# Residue by residue: building a nanobody interface on bL28

The target is the bacterial large ribosomal subunit protein bL28.

Target sequence: MSRECAVTEKKPMSGHNVSHANNKTKRRFDVNLQNVSLYSEKLKRSISLRVTNHGLRTIEHNGGIDAYVLSTPASKLSLIMRDLKKKLKSA

Starting nanobody, numbered sequentially from its first residue like the target: EVQLVESGGGLVQPGGSLRLSCTASGMVSDIIFMGWYRQAPGNQRELAATISSRGRITYADSVKGRFTISRDKNTVYLQMNSLKPEDTAVYYCHLLGITSSDNIKQYWGQGTQVTVSS

Structures and binding effects alike were computed here, not measured, so read every effect as a prediction.

## Step 1: Asn103→His and Ile104→Tyr

With the starting nanobody as the parent, Asn103→His and Ile104→Tyr together were predicted to weaken binding, and the parent was kept. Both positions lie in CDR3, the third binding loop. In the parent, Asn103 only grazed the target's Gln34, while Ile104 sat against Gln34, Val36, Val51, Asn53 and Leu56. The double mutant had no reliably modelled placement, so its new contacts cannot be read. One possible reason is that tyrosine, bulkier and more polar than isoleucine, suited that largely greasy site poorly.

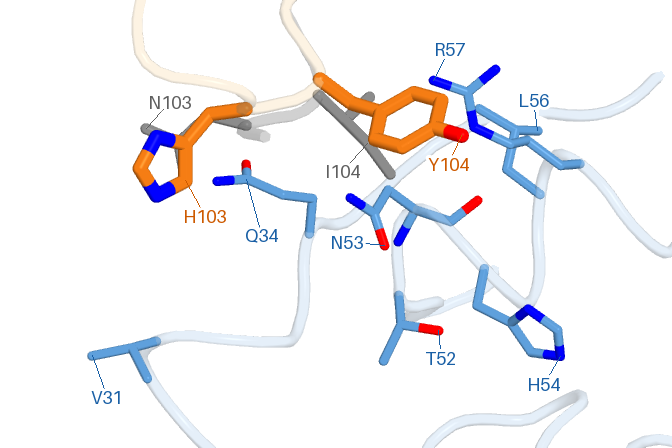
Ile104→Tyr and Asn103→His laid onto the parent's pose, near target residues Gln34, Asn53 and Leu56, with the old side chains in gray, the new ones in orange and the target in blue. Dashes in these pictures mark polar contacts in a single prediction; some don't hold up in repeat predictions, and the text doesn't count them.

## Step 2: Asp30→Glu, Asp102→Asn and Gln106→Glu

Asp30→Glu in CDR1, with Asp102→Asn and Gln106→Glu in CDR3, was predicted to be advantageous as a set, and the triple mutant became the parent. Glu30 kept the salt bridge of Asp30 to the target's Arg57 and also lay against that residue. Asn102 lost a side-chain hydrogen bond to Asn53 but kept the one from its backbone. Glu106 gave up the bond of Gln106 to the backbone of Asn35 and made only slight contact with Ser37. Elsewhere, the binder's Arg56 added a salt bridge to Glu41, and the backbone of Ile104 bonded to Gln34. Glutamate's extra length may have helped at position 30, but the three effects cannot be separated.

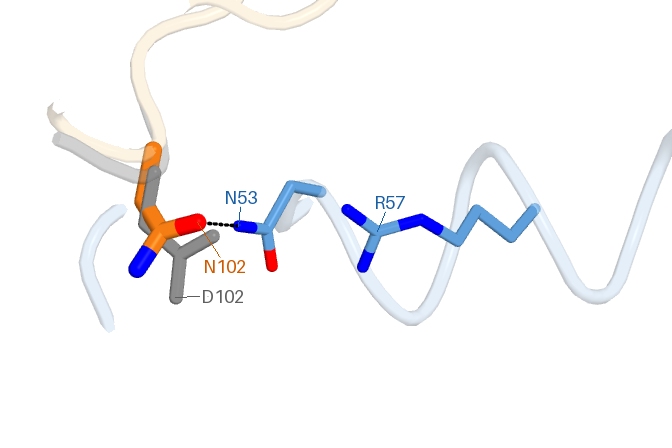
Asp102→Asn beside target residues Asn53 and Arg57.

## Step 3: Ile32→Ala and Ile57→Tyr

Ile32→Ala in CDR1 and Ile57→Tyr in CDR2 were predicted to be highly damaging as a pair, so the parent stayed. Ile32 had rested on Leu56 of the target's helix, whereas Ile57 had made only marginal contact with Glu41. No dependable pose emerged for the mutant. Alanine is much smaller than isoleucine, so a loss of greasy contact with Leu56 is a plausible contributor, though Tyr57 may share the blame.

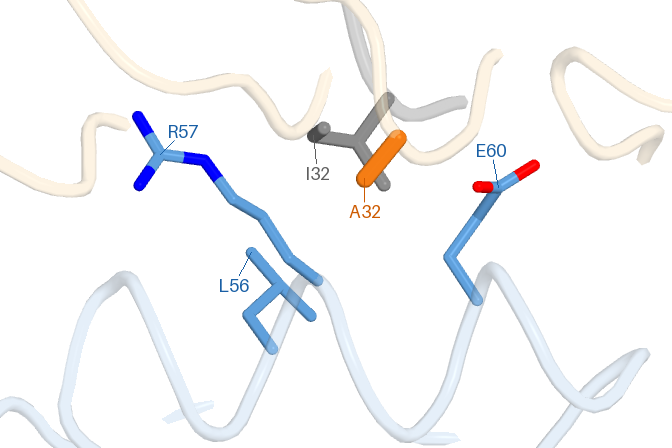
Ile32→Ala near target residues Leu56, Arg57 and Glu60.

## Step 4: Arg54→Asp, Thr58→Arg and Asn102→Ser

The combination of Arg54→Asp and Thr58→Arg in CDR2 with Asn102→Ser in CDR3 gave a poorer predicted binder, and the parent was retained. Arg54 had lain along Glu60 and His61, with a hydrogen bond to His61. Thr58 had touched Tyr39 and Glu41 and bonded to Glu41, and the backbone of Asn102 had bonded to Asn53. The mutant's own contacts could not be modelled with confidence. Aspartate would place negative charge where arginine had faced the target's Glu60, a likely but unproven part of the loss.

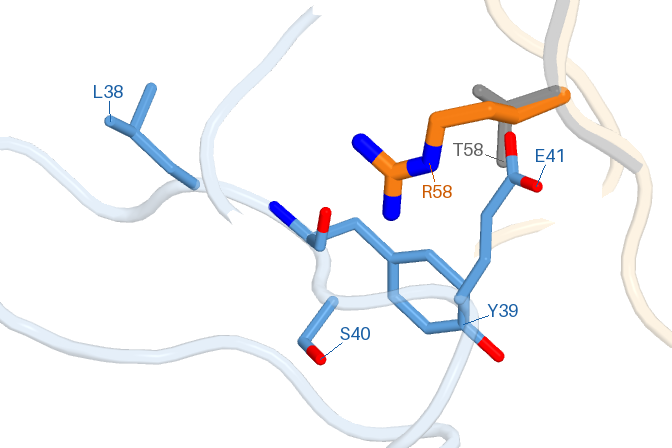
Thr58→Arg laid onto the parent's pose, near target residues Tyr39 and Glu41.

## Step 5: Leu96→Val and Asn103→Phe

Leu96→Val and Asn103→Phe, both in CDR3, were predicted to be tolerated, leaving binding about unchanged; the parent was not replaced. Leu96 had touched Val36 and Leu56, and the shorter Val96 kept only Val36. Phe103, like Asn103, just brushed Asn32 and Gln34. The binder's Tyr37 gained a hydrogen bond to Ser46 and Glu106 one to the backbone of Ser37, while the backbone of Ile104 lost its bond to Gln34. These gains and losses may have roughly offset one another.

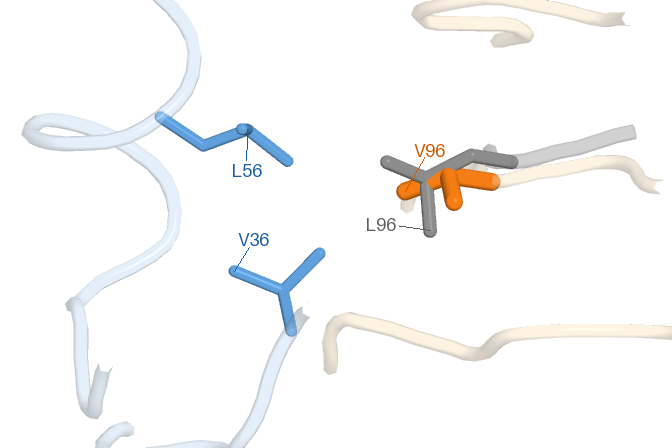
Leu96→Val beside target residues Val36 and Leu56.

## Step 6: Ile32→His and Ile98→His

Ile32→His in CDR1 and Ile98→His in CDR3 were together predicted to weaken binding severely, and the parent was left in place. Ile32 had covered Leu56, and Ile98 had sat against Asn53 and Arg57. The modelling did not settle on a trustworthy arrangement for the mutant. Histidine is far more polar than isoleucine, which probably suited the Leu56 contact badly, though the pair does not show which position mattered more.

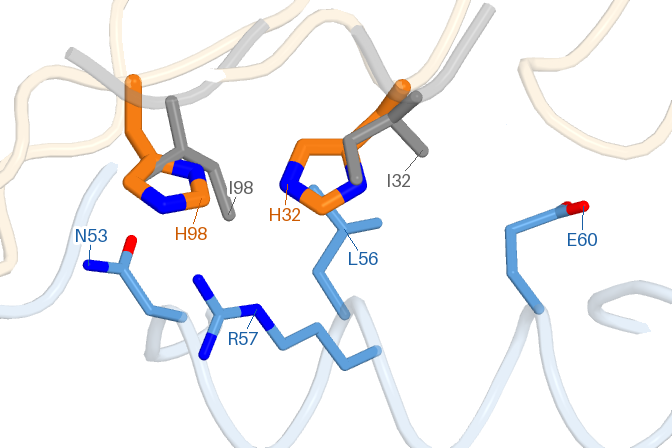
Ile32→His and Ile98→His near target residues Asn53, Leu56, Arg57 and Glu60.

## Step 7: Glu30→Val, Arg54→Lys and Thr58→Ser

Glu30→Val in CDR1, taken with Arg54→Lys and Thr58→Ser in CDR2, made a poorer predicted binder than the parent, which was kept. Val30 lost the salt bridge to Arg57 and merely skimmed that residue. Lys54 held no lasting contact where Arg54 had met Glu60 and His61. Ser58 stayed against Glu41 but lost Tyr39 and the hydrogen bond. The binder's Arg56 also dropped its salt bridge to Glu41, despite new contact with Gly64, and Ile104 gained Val36. Valine carries no charge to pair with Arg57, a likely contributor among several.

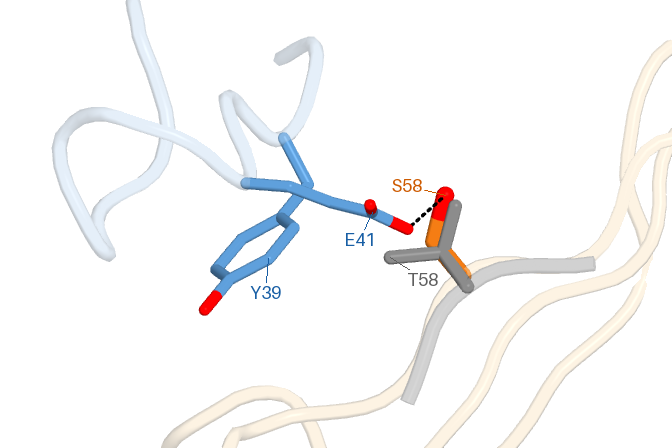
Thr58→Ser beside target residues Tyr39 and Glu41.

## Step 8: Glu30→Asp and Glu106→Leu

Glu30→Asp, which restored the starting residue in CDR1, and Glu106→Leu in CDR3 were predicted to be strongly damaging together. The parent remained. Glu30 had both touched and paired with Arg57, while Glu106 had made only light contact with Ser37. With no reliable pose for the mutant, the contacts do not explain so large a drop. Leucine's inability to hydrogen-bond near the polar Ser37 is one possible factor.

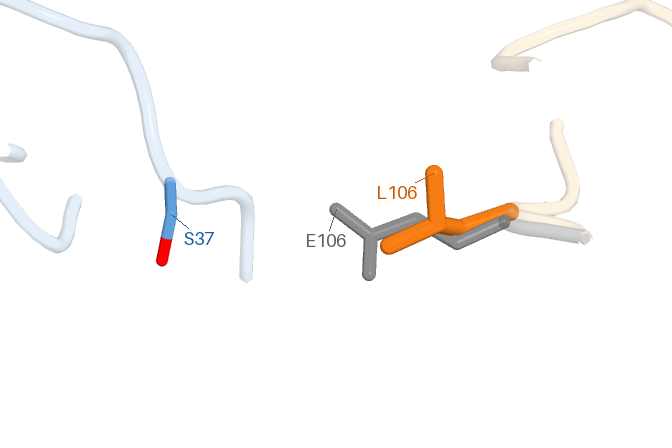
Glu106→Leu laid onto the parent's pose, near target residue Ser37.

## Step 9: Ile32→Trp and Asn102→His

Ile32→Trp in CDR1 and Asn102→His in CDR3 were predicted to weaken binding greatly, so the parent carried on unchanged. Ile32 had rested on Leu56, and the backbone of Asn102 had bonded to Asn53. The mutant yielded no pose worth interpreting. Tryptophan is hydrophobic but much larger than isoleucine, and its bulk may have been too much for this site; His102 could also have contributed.

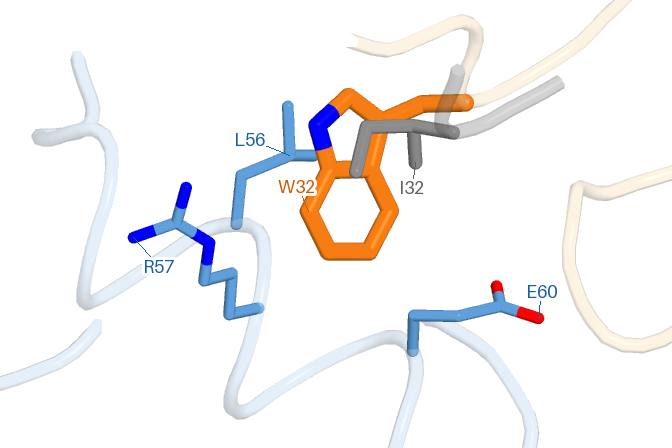
Ile32→Trp near target residues Leu56, Arg57 and Glu60.

## Step 10: Arg54→His, Thr58→Asn and Ile104→Leu

Arg54→His and Thr58→Asn in CDR2, combined with Ile104→Leu in CDR3, were predicted to be damaging, and the parent held its place. His54 had only a faint touch on Glu60, and Asn58 only one on Glu41, so the contacts of Arg54 with His61 and of Thr58 with Tyr39 were gone. Leu104 kept its backbone bond to Gln34 and exchanged Asn53 for Val36. Around them, Lys64 gained a salt bridge to Glu41 and the backbone of Asn102 a bond to Gln34, but Arg56 lost its salt bridge to Glu41, Asp61 its contact with Lys44, and Ile98 its contact with Arg57. The thinner CDR2 contacts are the likeliest reason, since Leu104 still sat snugly.

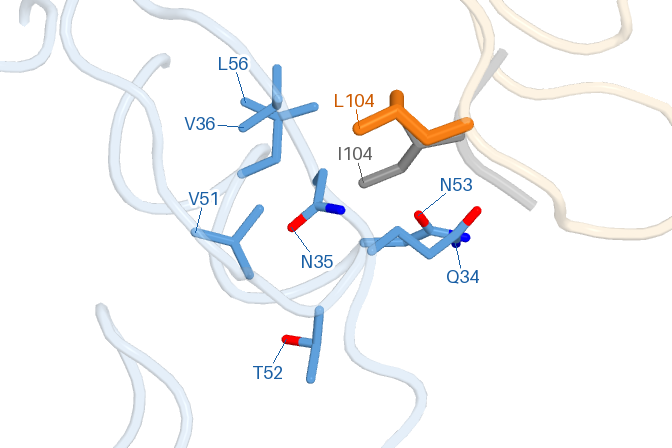
Ile104→Leu among target residues Gln34, Val36, Asn53 and Leu56.

## Step 11: Thr58→Ile and Ile104→Pro

Thr58→Ile in CDR2 and Ile104→Pro in CDR3 were jointly predicted to strengthen binding, and this double mutant became the new parent. Ile58 kept the contacts with Tyr39 and Glu41 but not the hydrogen bond to Glu41. Pro104 left Gln34 and Leu56, and lay against Val51, Thr52 and Asn53. Tyr37 now bonded to Ser46, and Glu106 touched Val36 and bonded to the backbone of Ser37. Isoleucine's larger greasy surface may suit Tyr39, but the share due to each mutation is unknown.

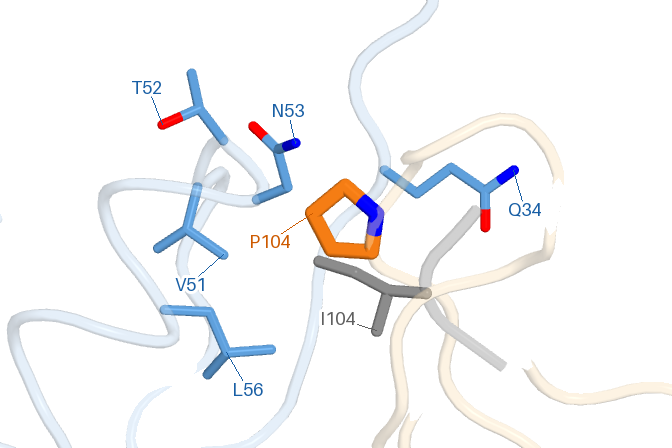
Ile104→Pro near target residues Val51, Thr52, Asn53 and Leu56.

## Step 12: Gly97→Trp and Glu106→Leu

Against this new parent, Gly97→Trp and Glu106→Leu, both in CDR3, gave a poorer predicted binder and were not carried forward. Trp97 found no lasting contact, where Gly97 had lightly touched Leu56. Leu106 lost the contact with Val36 and both hydrogen bonds to Ser37, one to its side chain and one to its backbone. Ile98 gained Leu56, and the backbones of Thr99 and Ser101 bonded to Asn53, while Asn102 lost its backbone bond there and Arg54 its contact with His61. Leucine cannot replace glutamate's hydrogen bonds, which probably accounts for part of the loss.

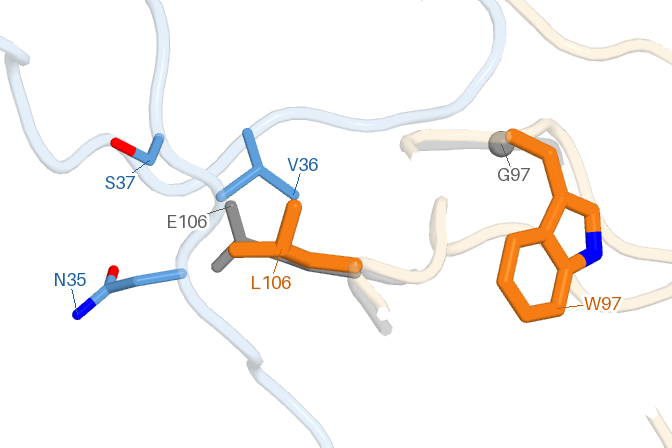
Glu106→Leu and Gly97→Trp near target residues Asn35, Val36 and Ser37.

## Step 13: Phe33→Gly, Arg56→Asn and Asn102→Phe

Phe33→Gly in CDR1, Arg56→Asn in CDR2 and Asn102→Phe in CDR3 were predicted to be severely damaging as a set; the parent stayed. Phe33 had sat against Glu60. Arg56 had formed salt bridges to Glu41 and Glu60 and touched Gly63, and Asn102 had bonded to Asn53 through both backbone and side chain. The mutant's placement was too uncertain to read. Asparagine is uncharged and cannot form the salt bridges of Arg56, a plausible major loss, though not an isolated one.

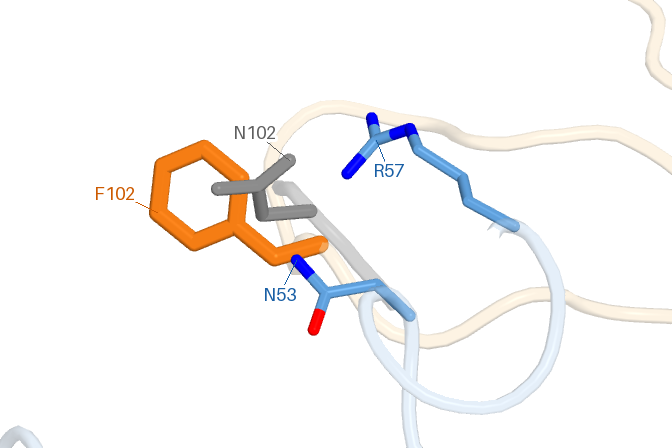
Asn102→Phe laid onto the parent's pose, near target residues Asn53 and Arg57.

## Step 14: Ser52→Asp and Lys105→Asp

Ser52→Asp in CDR2 and Lys105→Asp in CDR3 were predicted to weaken binding, and the parent was retained. Ser52 had touched and hydrogen-bonded to Glu60; Asp52 stayed close but set one negative charge beside another. Asp105 kept only a slight contact with Gln34, losing the one Lys105 had with Val36. Ser53 gained two hydrogen bonds to Glu60, one from its backbone, while Phe33 moved off that residue. Repulsion between Asp52 and Glu60 is the simplest explanation.

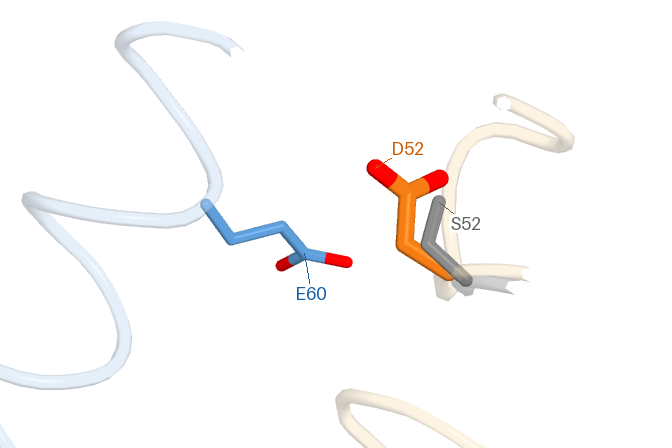
Ser52→Asp beside target residue Glu60.

## Step 15: Ile32→Phe, Ile58→Asn and Asn103→Ile

Ile32→Phe in CDR1, Ile58→Asn in CDR2 and Asn103→Ile in CDR3 made a far poorer predicted binder together, so the parent stood. Phe32 kept Leu56 and exchanged Glu60 for Arg57. Asn58 still met Tyr39 and Glu41, Ile103 gained Asn32 and Gln34, and Pro104 gained Leu56. Phe33 lost Glu60, and Ile98 lost Arg57. These contacts do not account for the size of the drop; asparagine's polarity against Tyr39 is one possible factor.

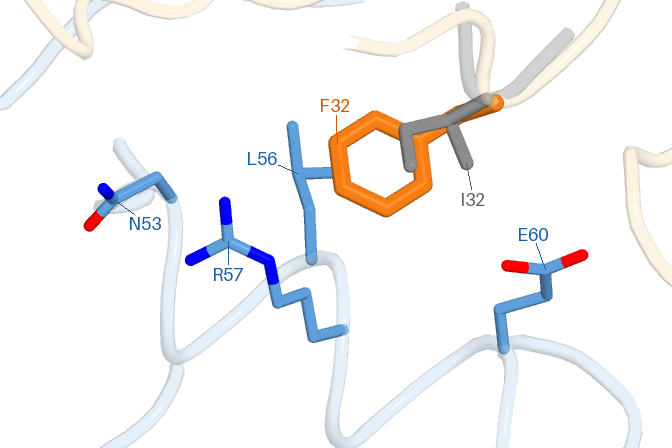
Ile32→Phe near target residues Asn53, Leu56, Arg57 and Glu60.

## Step 16: Ile32→Tyr and Asn103→Arg

Ile32→Tyr in CDR1 with Asn103→Arg in CDR3 was predicted to be damaging, and the parent was kept. Tyr32 touched Leu56 and Arg57 and hydrogen-bonded to Arg57, but lost Glu60. Arg103 gained contact with Gln34 and a bond to the backbone of Val31. In exchange, Ile98 lost Arg57, and Glu106 lost its bond to the side chain of Ser37. The added polar contacts evidently did not pay for themselves in the prediction, and the contacts alone do not say why.

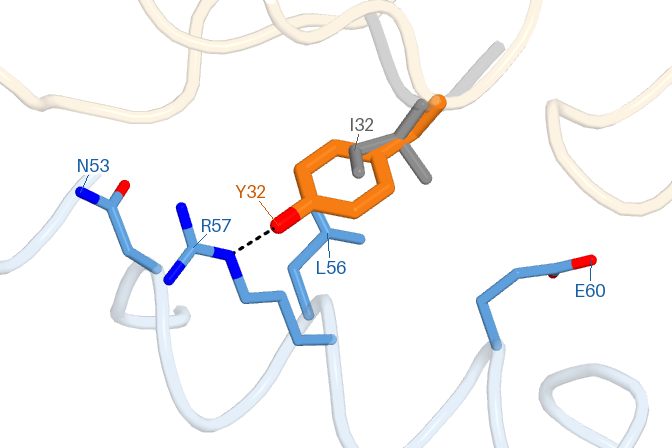
Ile32→Tyr near target residues Asn53, Leu56, Arg57 and Glu60.

## Step 17: Ile32→Phe and Lys105→Arg

Ile32→Phe in CDR1 and Lys105→Arg in CDR3 were predicted to be tolerated, with binding about level with the parent, which was not replaced. Phe32 reached Leu56, Arg57 and Glu60, and Arg105 hydrogen-bonded to Gln34. Asn102 gained a backbone-to-backbone bond with Asn53, and Pro104 gained Leu56. Phe33 lost Glu60 and Ile98 lost Arg57, exactly as in step 15. Phe32 and those two losses are therefore unlikely to explain that step's large drop by themselves, which points toward Asn58, Ile103 or both.

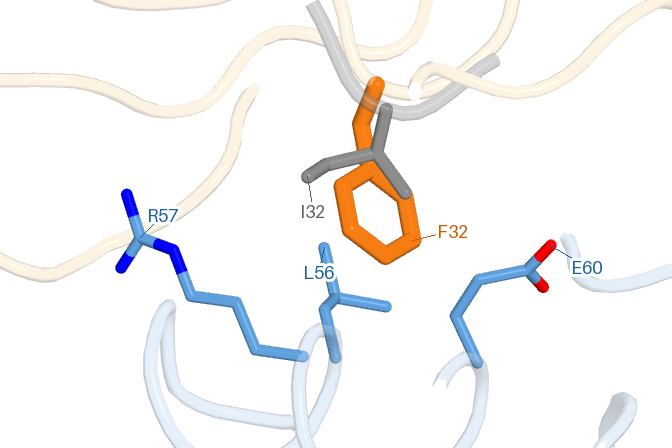
Ile32→Phe near target residues Leu56, Arg57 and Glu60.

## Step 18: Ile32→Met and Gly97→Ala

Ile32→Met in CDR1 and Gly97→Ala in CDR3 were together predicted to be advantageous, and the double mutant replaced the parent. Met32 kept Leu56 and Glu60 and added Arg57. Ala97 made no lasting contact of its own. The backbone of Thr99 bonded to Asn53, Asn102 changed its bond there to a backbone-to-backbone one, and Pro104 gained Leu56. Methionine's long, flexible, greasy side chain may fit this helix surface well, though the part played by Ala97 is not isolated.

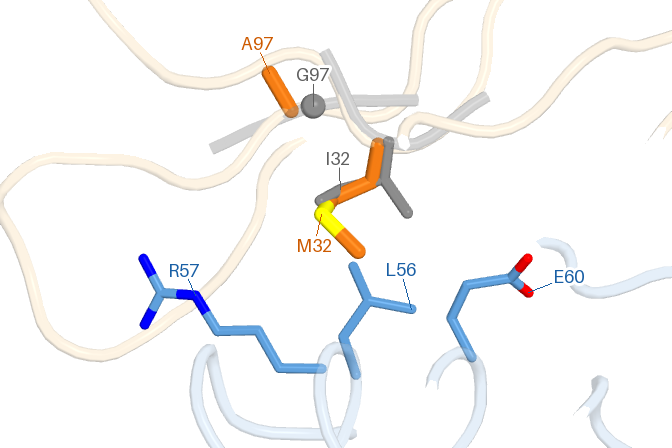
Ile32→Met and Gly97→Ala near target residues Leu56, Arg57 and Glu60.

## The best design

The design from step 18 was the best overall, predicted to bind far better than the starting nanobody, with moderate confidence in its modelled interface.

Final nanobody sequence: EVQLVESGGGLVQPGGSLRLSCTASGMVSEIMFMGWYRQAPGNQRELAATISSRGRIIYADSVKGRFTISRDKNTVYLQMNSLKPEDTAVYYCHLLAITSSNNPKEYWGQGTQVTVSS

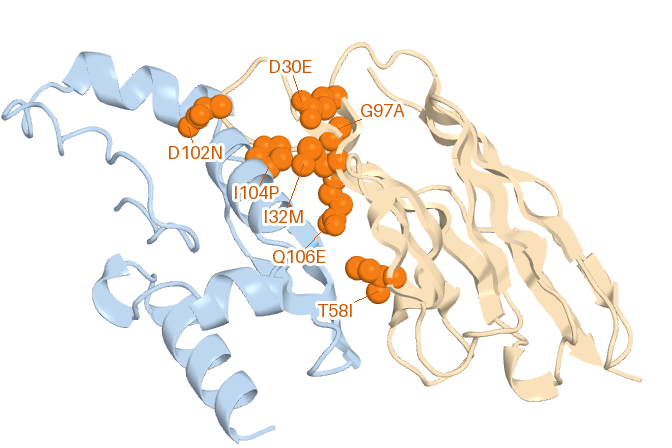
The whole final complex, with the target in pale blue, the binder in pale orange and the side chains that differ from the start as orange spheres.

## What this target wants from a binder

The predictions favor a greasy side chain at position 32, over the target's Leu56. Methionine came out ahead and phenylalanine was tolerated once, while alanine, histidine, tryptophan and tyrosine all appeared in poorer designs, each with a partner mutation. Position 58, facing Tyr39 and Glu41, favors isoleucine; serine, asparagine and arginine featured only in losing combinations.

Charge should complement the target. Glutamate at 30 suits Arg57, and arginine at 56 suits Glu41 and Glu60. Arginine at 54 also looks worth keeping near Glu60 and His61, since aspartate, lysine and histidine all came with losses. Negative charge at 52, beside Glu60, is best avoided.

In CDR3, the predictions favor proline at 104 over isoleucine, with tyrosine and leucine both found in weaker sets. Glutamate at 106 can bond to Ser37, and leucine there accompanied a loss twice. Asparagine at 102 keeps backbone bonding to Asn53, and isoleucine at 98 is a sensible choice beside Asn53 and Arg57. Position 97 favors something small: alanine was in the best design, tryptophan in a poorer one. Since nearly every lesson comes from combined mutations, each is a well-founded starting guess, best tested one change at a time.